# Side-chain substitutions in a nanobody designed against BLIP

The starting design was a 118-residue nanobody (VHH) directed at the beta-lactamase inhibitor BLIP from Gallaecimonas. All structures and binding effects described here were computed rather than measured, and may be mistaken.

Target sequence: MKRWILPFALMAALAGCSKVTLENYDKLSVGMKKADVEALLGKADSCGDAVLKAQSCQWKSGDKTITVQFLGDTVAVYSRAGF

Starting nanobody: QVQLQESGGGLVQAGGSLRLSCAASGTTFTPFVMGWYRQAPGKERELVAGILNDGTATYADSVKSRFTISRDNAKNTVYLQMNSLKPEDTAVYYCAAVQIRGILTSYWGQGTQVTVSS

Folding the sequences together gives this model.
């Protein structure tokens, strides 16, 4: 059974690993679509209300945080903390 | 301590014009975006127009070509020039501002009445 079963922890790591990484942060760009940000980072852990089409969303893993400020459906500003 | 002060509302005949102003006080920084919402009696509040600190503007389809938003960053003031006013533009107009300093913070004015008579 070990030959046909990947260790469950390894499968979970490949499928459910945190995408809050410096490598993925470096792939962000201004003008990027929100859908593409979510494809890269996963669904945001939290988003505030949109006001004047501005909305802040955060992705967190431990002490690491990526913050993206959207205008409509595109990235206007992004930053990181805890890396 | 940030306050938004609206002015320029009032009663106007259909086809007329009004200019709304909204100044942000109690701050030394320029808001990321400023703009206007409106709410007519019995309706949900809707976005009218917004303008970024770089001058990029967006409009609701219902006011496009008739309304022009502008801002003076030195005065932290946003303006809404409303031309060719229609009775359906009758609403309370609310100024809003958004600031990004680590977190996103929003501010709202108390509203100014615009009434367009037929």
């Amino acid at each position: 059974m070990k030959r046909w079963i990947l260790p469950f922890a390894l499968m979970a790591a490949l499928a459910g690993c945190s995408k809050v990484t410096l490598e993925n942060y470096d792939k962000l760009s201004v003008g990027m679509k929100k859908a593409d940000v979510e494809a890269l980072l996963g669904k945001a852990d939290s988003c505030g209300d949109a006001v004047l089409k501005a909305q802040s969303c955060q992705w967190k893993s431990g002490d690491k945080t990526i913050t993206v400020q959207f205008l409509g459906d595109t990235v206007a500003v992004y930053s990181r903390a805890g890396f | 301590q940030v306050q938004l002060q609206e002015s320029g509302g009032g009663l106007v005949q259909a086809g007329g014009s009004l200019r709304l102003s909204c100044a942000a006080s109690g701050t030394t920084f320029t808001p990321f975006v400023m703009g206007w919402y409106r709410q007519a009696p019995g309706k949900e509040r809707e976005l009218v127009a917004g303008i970024l600190n770089d001058g990029t503007a967006t409009y609701a389809d219902s006011v496009k070509s008739r309304f022009t938003i502008s801002r003076d960053n030195a005065k932290n003031t946003v303006y809404l020039q409303m031309n060719s006013l229609k009775p359906e533009d009758t609403a309370v107009y609310y100024c809003a501002a958004v600031q990004i300093r680590g977190i996103l913070t929003s501010y709202w004015g108390q509203g100014t009445q615009v009434t367009v008579s037929s």

Numbering is sequential along each chain, without an antibody scheme; target residues carry the prefix BLIP, and all others belong to the nanobody.

The nanobody sat over a target loop and the neighbouring strands. V33, Y37, L47 and A96 surrounded BLIP L52, with Y37 hydrogen-bonding to its backbone and L47 also reaching BLIP K53. V98, S106 and W108 covered BLIP V51. On the strands, F32 met BLIP A54 and A76, the nanobody's own L52 met BLIP L71, I100 met BLIP Q69, and L104 lay across BLIP A54, Q55 and S56. Each mutant was compared with the parent sequence, the best design at that point.

## 1. V33K

V33K was predicted to leave binding about the same. The CDR1 lysine kept valine's packing against BLIP L52 and added a hydrogen bond to its backbone, while the G102 backbone bonded to BLIP Q69. L47, L52 and V98 lost packing contacts, however, which may have cancelled these gains. The parent sequence was kept.

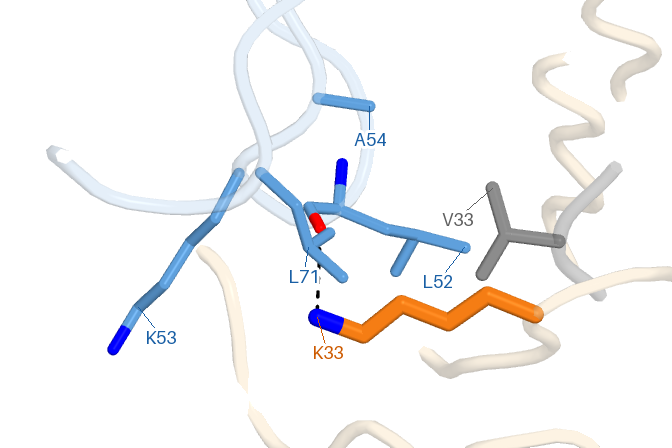
V33K beside BLIP L52 and K53, with the old side chain in gray, the new one in orange and target residues in blue. Throughout, dashed lines are the polar contacts of just the one model drawn; some don't hold up in repeat predictions, and the text doesn't count them.

## 2. V33M

V33M was predicted to impair binding severely and was dropped. No reliable complex emerged. Methionine is longer than the valine that touched BLIP L52 and lacks lysine's hydrogen-bond donor, so it may have added bulk without compensation.

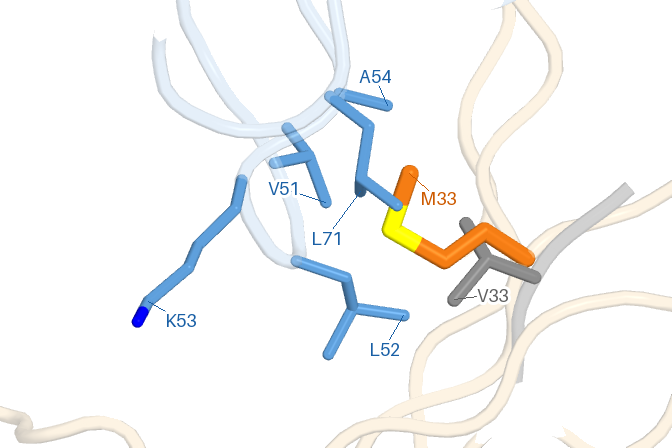
V33M superimposed on the parent's pose, near BLIP L52 and A54.

## 3. A96V

A96V made little difference to predicted binding and was not retained. Both residues packed against BLIP L52 from the base of CDR3, suggesting room for a slightly larger side chain but no reward for it.

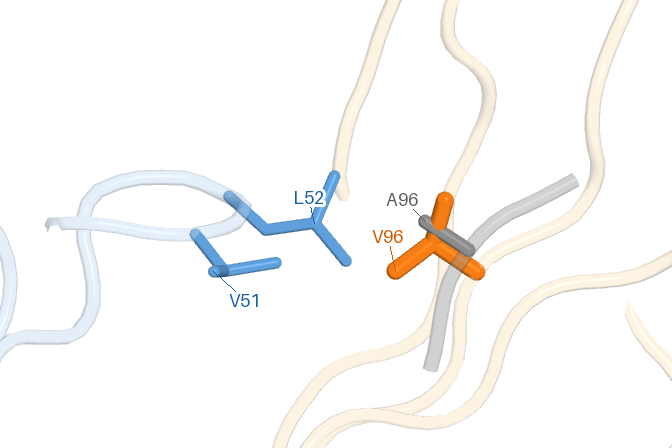
A96V next to BLIP V51 and L52.

## 4. P31F + T58D + L104Y

P31F + T58D + L104Y was predicted to improve binding and became the parent sequence. In CDR2, T58 had made no lasting contact, whereas D58 formed a salt bridge with the positively charged BLIP K53. Y104 covered BLIP A54, Q55 and S56 as leucine had, and position 31 engaged the target neither before nor after. The salt bridge was a plausible source of the gain, although no substitution was tested alone.

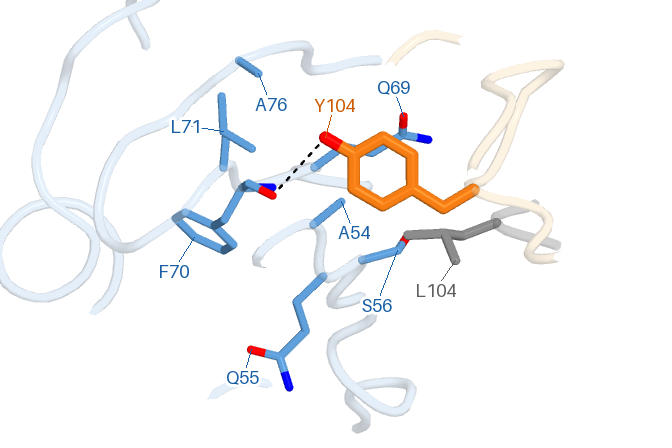
L104Y over BLIP A54, Q55 and S56.

## 5. G35S

For G35S, a large loss of binding was predicted, and the mutant was discarded. The CDR1 glycine had only grazed BLIP L52, and serine gave no dependable pose. The absence of a side chain may have left room that the target leucine needed.

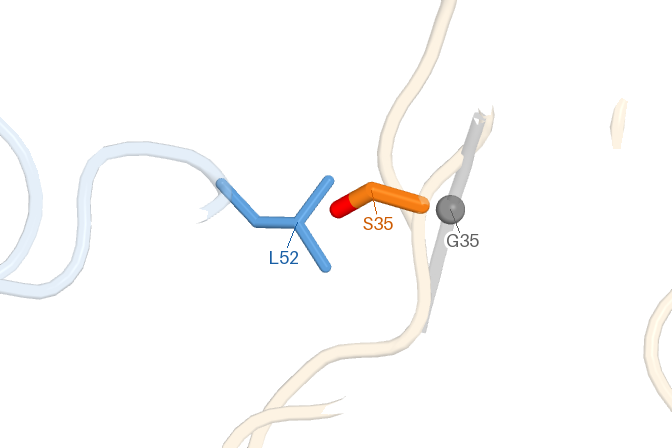
G35S laid onto the parent's pose beside BLIP L52.

## 6. V33I + V98T + I103V

V33I + V98T + I103V was predicted to impair binding greatly and was not pursued. The complex could not be modelled with confidence. Isoleucine enlarged a residue touching BLIP L52, threonine put a hydroxyl where V98 had met the nonpolar BLIP V51, and I103 had no regular contact to lose. The first two were likelier causes, but could not be separated.

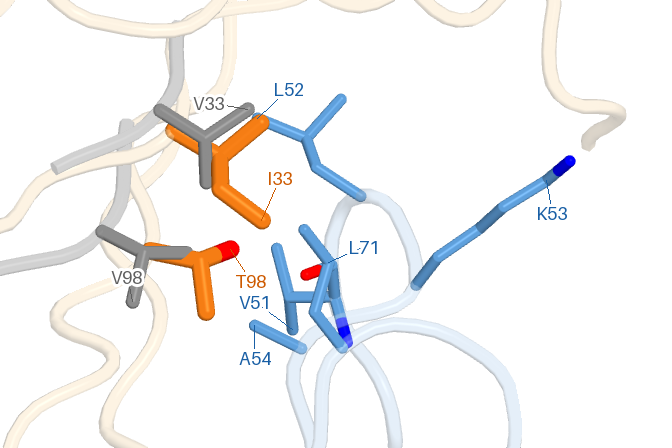
V33I + V98T overlaid on the parent's pose, near BLIP V51 and L52.

## 7. A96M + I103R + S106N

Predicted binding fell sharply with A96M + I103R + S106N, so the parent sequence stood. No convincing pose was found. A96 and S106 had fitted against BLIP L52 and V51 respectively, and their larger replacements may have crowded this loop. An effect of the new charge at position 103, which had no stable target contact, could not be excluded.

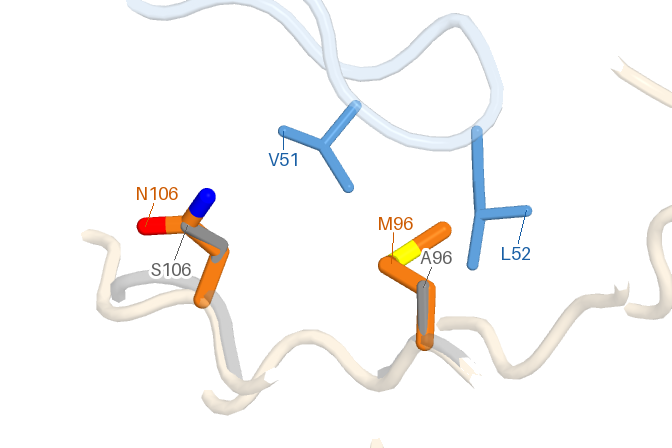
A96M + S106N placed on the parent's pose beside BLIP V51 and L52.

## 8. F32L + R101D + G102N

F32L + R101D + G102N was predicted to impair binding and was set aside. F32, which in this parent touched BLIP L71 and A76, gave way to a leucine that reached only the former. D101 brushed BLIP Q69 and V77, where arginine had made no lasting contact, and the N102 backbone hydrogen-bonded to BLIP Q69, which glycine had only skimmed. Lost aromatic packing or reduced CDR3 flexibility may have outweighed that bond.

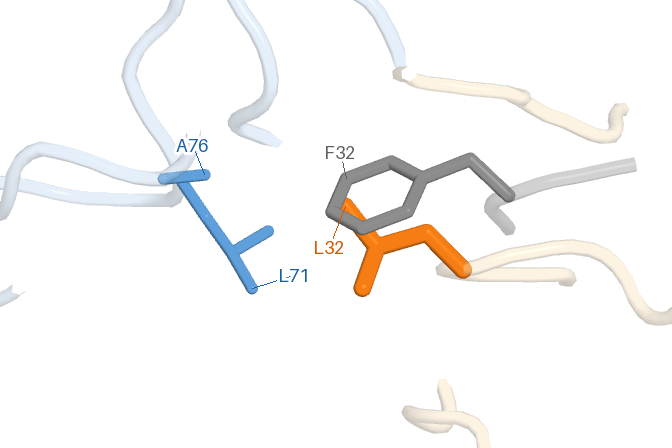
F32L facing BLIP L71 and A76.

## 9. V33K

V33K, now alongside P31F + T58D + L104Y, was predicted to improve binding and was carried forward. Lysine again packed against BLIP L52 and hydrogen-bonded to its backbone, which valine could not do. V98 also reached BLIP L52, and Y104 exchanged BLIP S56 for F70. The packing losses of mutant 1 did not recur, suggesting that the value of this lysine depended on the surrounding sequence.

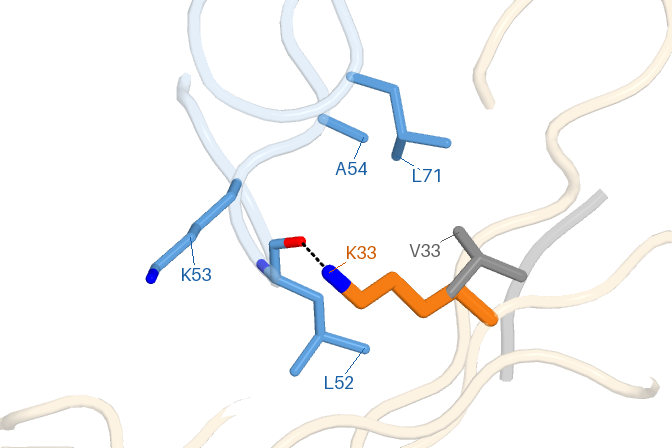
V33K alongside BLIP L52, K53 and A54.

## 10. I100L

I100L was predicted to improve binding and gave the next parent sequence. Both isomers packed against BLIP L71, this position's partner by that stage, but the Y104 backbone gained a hydrogen bond to BLIP Q69. Moving the branch point away from the main chain may have let CDR3 settle more closely against the strand.

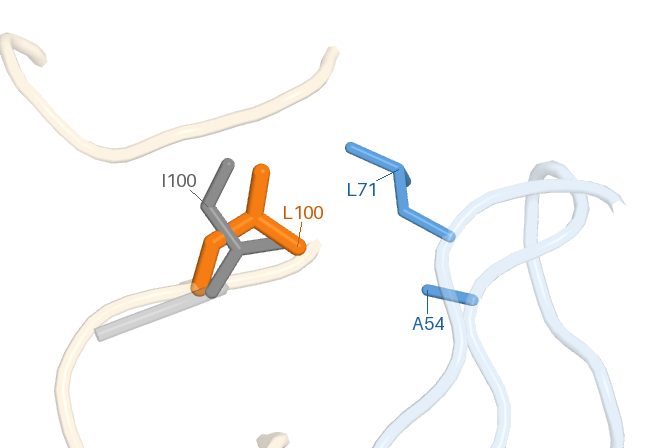
I100L near BLIP A54 and L71.

## 11. Y104R

Y104R was predicted to impair binding drastically and was rejected. Y104 had lain against BLIP A54, Q55, Q69 and F70, bonding through its backbone to BLIP Q69 and through its hydroxyl to the BLIP F70 backbone. Arginine yielded no trustworthy pose, perhaps because a flexible, charged chain could not replace the flat ring.

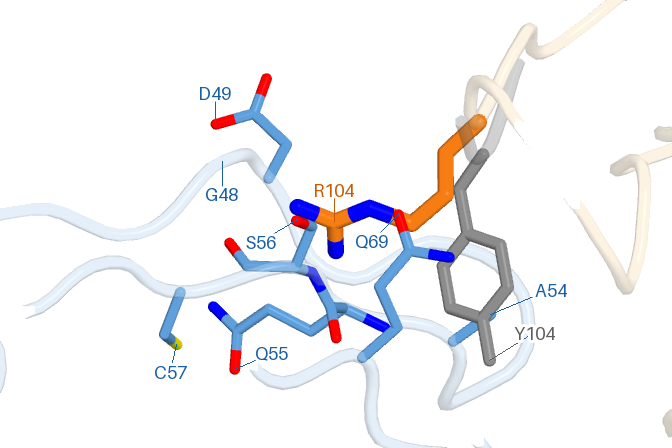
Y104R superimposed on the parent's pose, near BLIP A54, Q55 and Q69.

## 12. A97V + Y104S + S106N

Much weaker binding was predicted for A97V + Y104S + S106N, which was not kept. Position 97 still only grazed BLIP L52, and N106 packed against BLIP V51 as serine had, but S104 held none of tyrosine's contacts. I103 picked up BLIP Q58, while D58 and L100 lost their packing against BLIP K53 and L71. Removal of the ring was the likeliest cause, though it was not isolated.

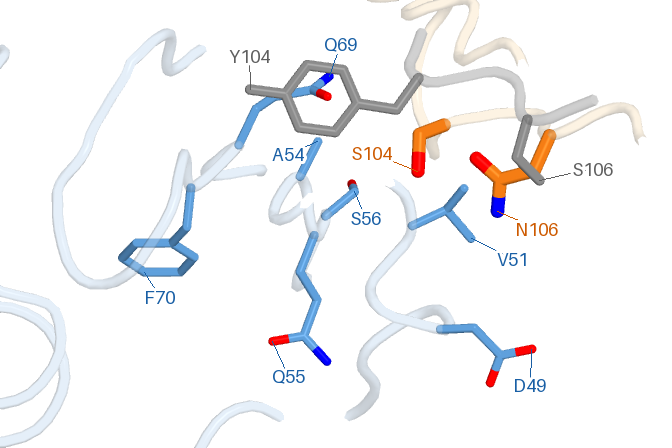
Y104S + S106N with BLIP V51, A54, Q55 and Q69.

## 13. G35Y

G35Y was predicted to impair binding heavily and was discarded. A large ring replaced the glycine bordering BLIP L52, and no reliable pose remained. Together with G35S, this suggested that the position had no room for a side chain.

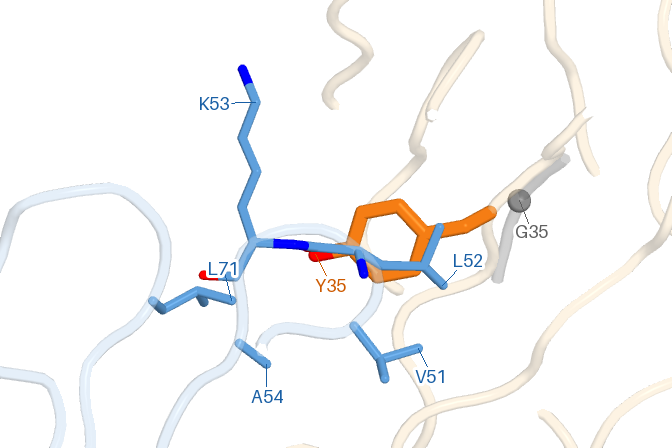
G35Y overlaid on the parent's pose, near BLIP V51 and L52.

## 14. G50L + L52V + Y104F

G50L + L52V + Y104F caused a steep drop in predicted binding and was dropped. In CDR2, L50 packed against BLIP L52 and K53, where glycine had scarcely touched, but L47 and D58 lost their respective packing against those residues. The shorter V52 no longer reached BLIP L71. F104 stayed on the strands, yet lacked tyrosine's hydrogen bonds to BLIP Q69 and F70. Any of these changes could have contributed.

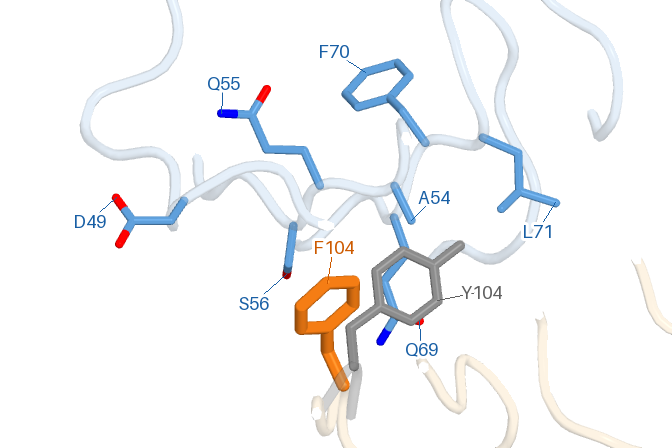
Y104F against BLIP A54, Q55, S56 and Q69.

## 15. G102R

G102R was predicted to impair binding, leaving the parent sequence unchanged. The glycine backbone had hydrogen-bonded to BLIP Q69, whereas arginine made no persistent contact. Y104 also lost its hydrogen bonds and shifted from BLIP Q55 to S56, suggesting that the substitution had reshaped CDR3.

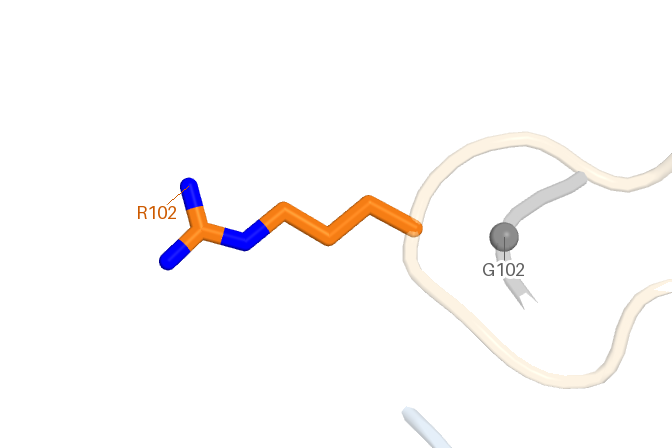
G102R, with no target residue near enough to be drawn.

## 16. L100P

A major loss of binding was predicted for L100P, and leucine was retained. The mutant gave no credible complex. Proline probably both shortened the reach towards BLIP L71 and constrained the CDR3 backbone leading to G102 and Y104.

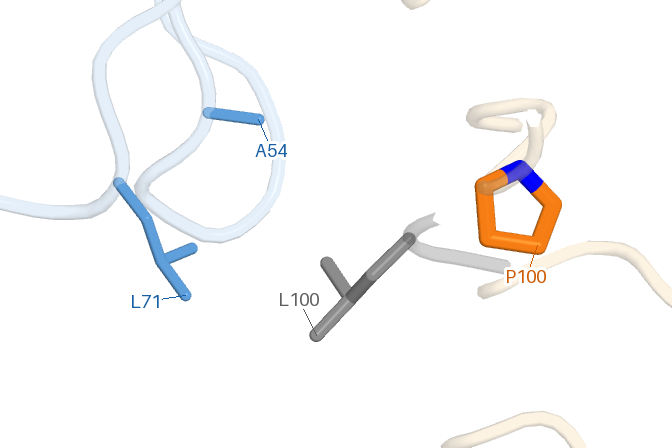
L100P near BLIP A54 and L71.

## 17. L52I + D58T + Y104E

L52I + D58T + Y104E was predicted to impair binding severely and was not adopted. Its pose could not be established. The substitutions reshaped the side chain touching BLIP L71, removed the charge paired with BLIP K53 and replaced the ring on the strands with a carboxylate, so no single cause could be assigned.

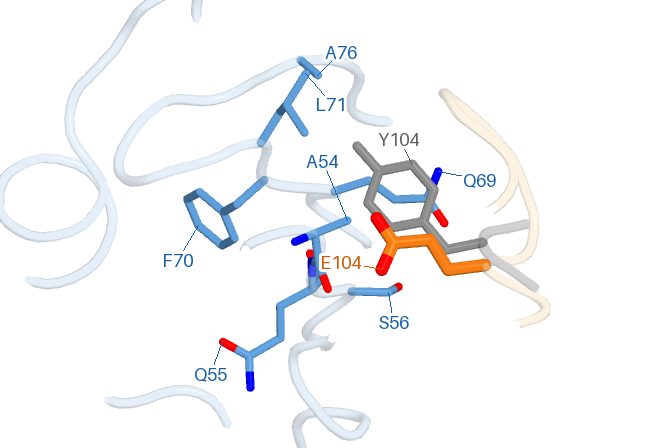
Y104E laid onto the parent's pose, near BLIP A54, Q55, Q69 and F70.

## 18. G50D

With G50D, predicted binding was essentially unchanged, and the parent sequence was kept. Where glycine had just touched BLIP L52, aspartate formed a salt bridge with BLIP K53, and Y104 gained contact with BLIP L71. L47, D58 and L100 lost packing, so the new ion pair apparently came at an offsetting cost.

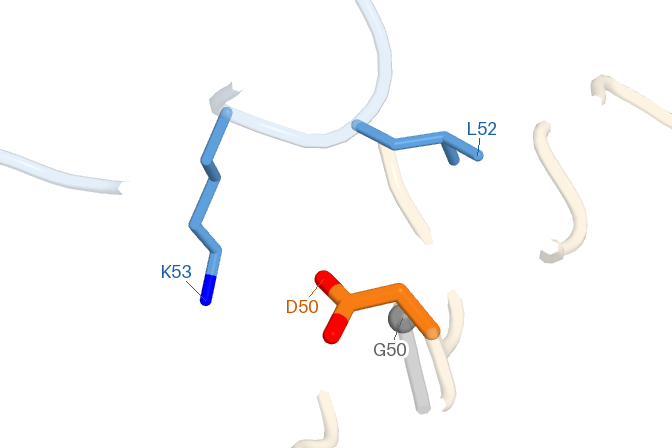
G50D beside BLIP L52 and K53.

## The resulting design and the preferences of the site

The best design was mutant 10, carrying P31F + V33K + T58D + I100L + L104Y. It was predicted to bind far better than the starting nanobody, with moderate confidence in the modelled interface.

Final sequence: QVQLQESGGGLVQAGGSLRLSCAASGTTFTFFKMGWYRQAPGKERELVAGILNDGTADYADSVKSRFTISRDNAKNTVYLQMNSLKPEDTAVYYCAAVQLRGIYTSYWGQGTQVTVSS

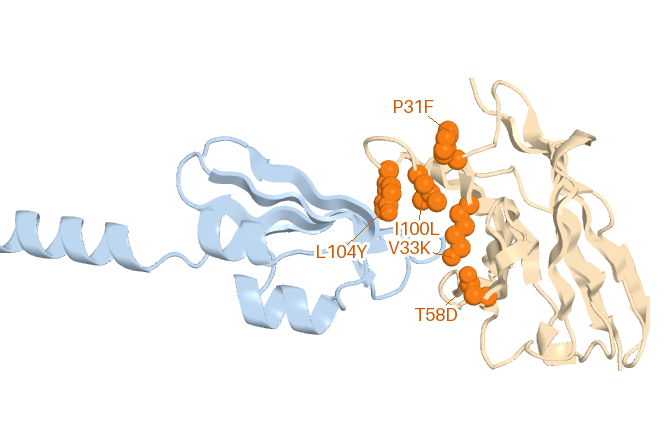
The whole final complex, with BLIP in pale blue, the nanobody in pale orange and the side chains that differ from the start as orange spheres.

At the target loop, the predictions favored a close, largely nonpolar enclosure: L47, V98 and a small residue at 96 around BLIP L52, and V98, S106 and W108 against BLIP V51. K33 and Y37 added hydrogen bonds to the BLIP L52 backbone, although the lysine helped only in the later background. BLIP K53 was suited by an acidic partner at 58, and a further acid at 50 brought no net gain.

On the strands, the predictions favored leucines at 52 and 100 against BLIP L71, glycine at 102 beside BLIP Q69, and tyrosine at 104 to combine ring packing with hydrogen bonding. They disfavored serine or tyrosine in place of G35, methionine at 33, proline at 100 and arginine at 102. Every mutant that replaced Y104 was predicted to bind far worse, though only arginine was tested alone.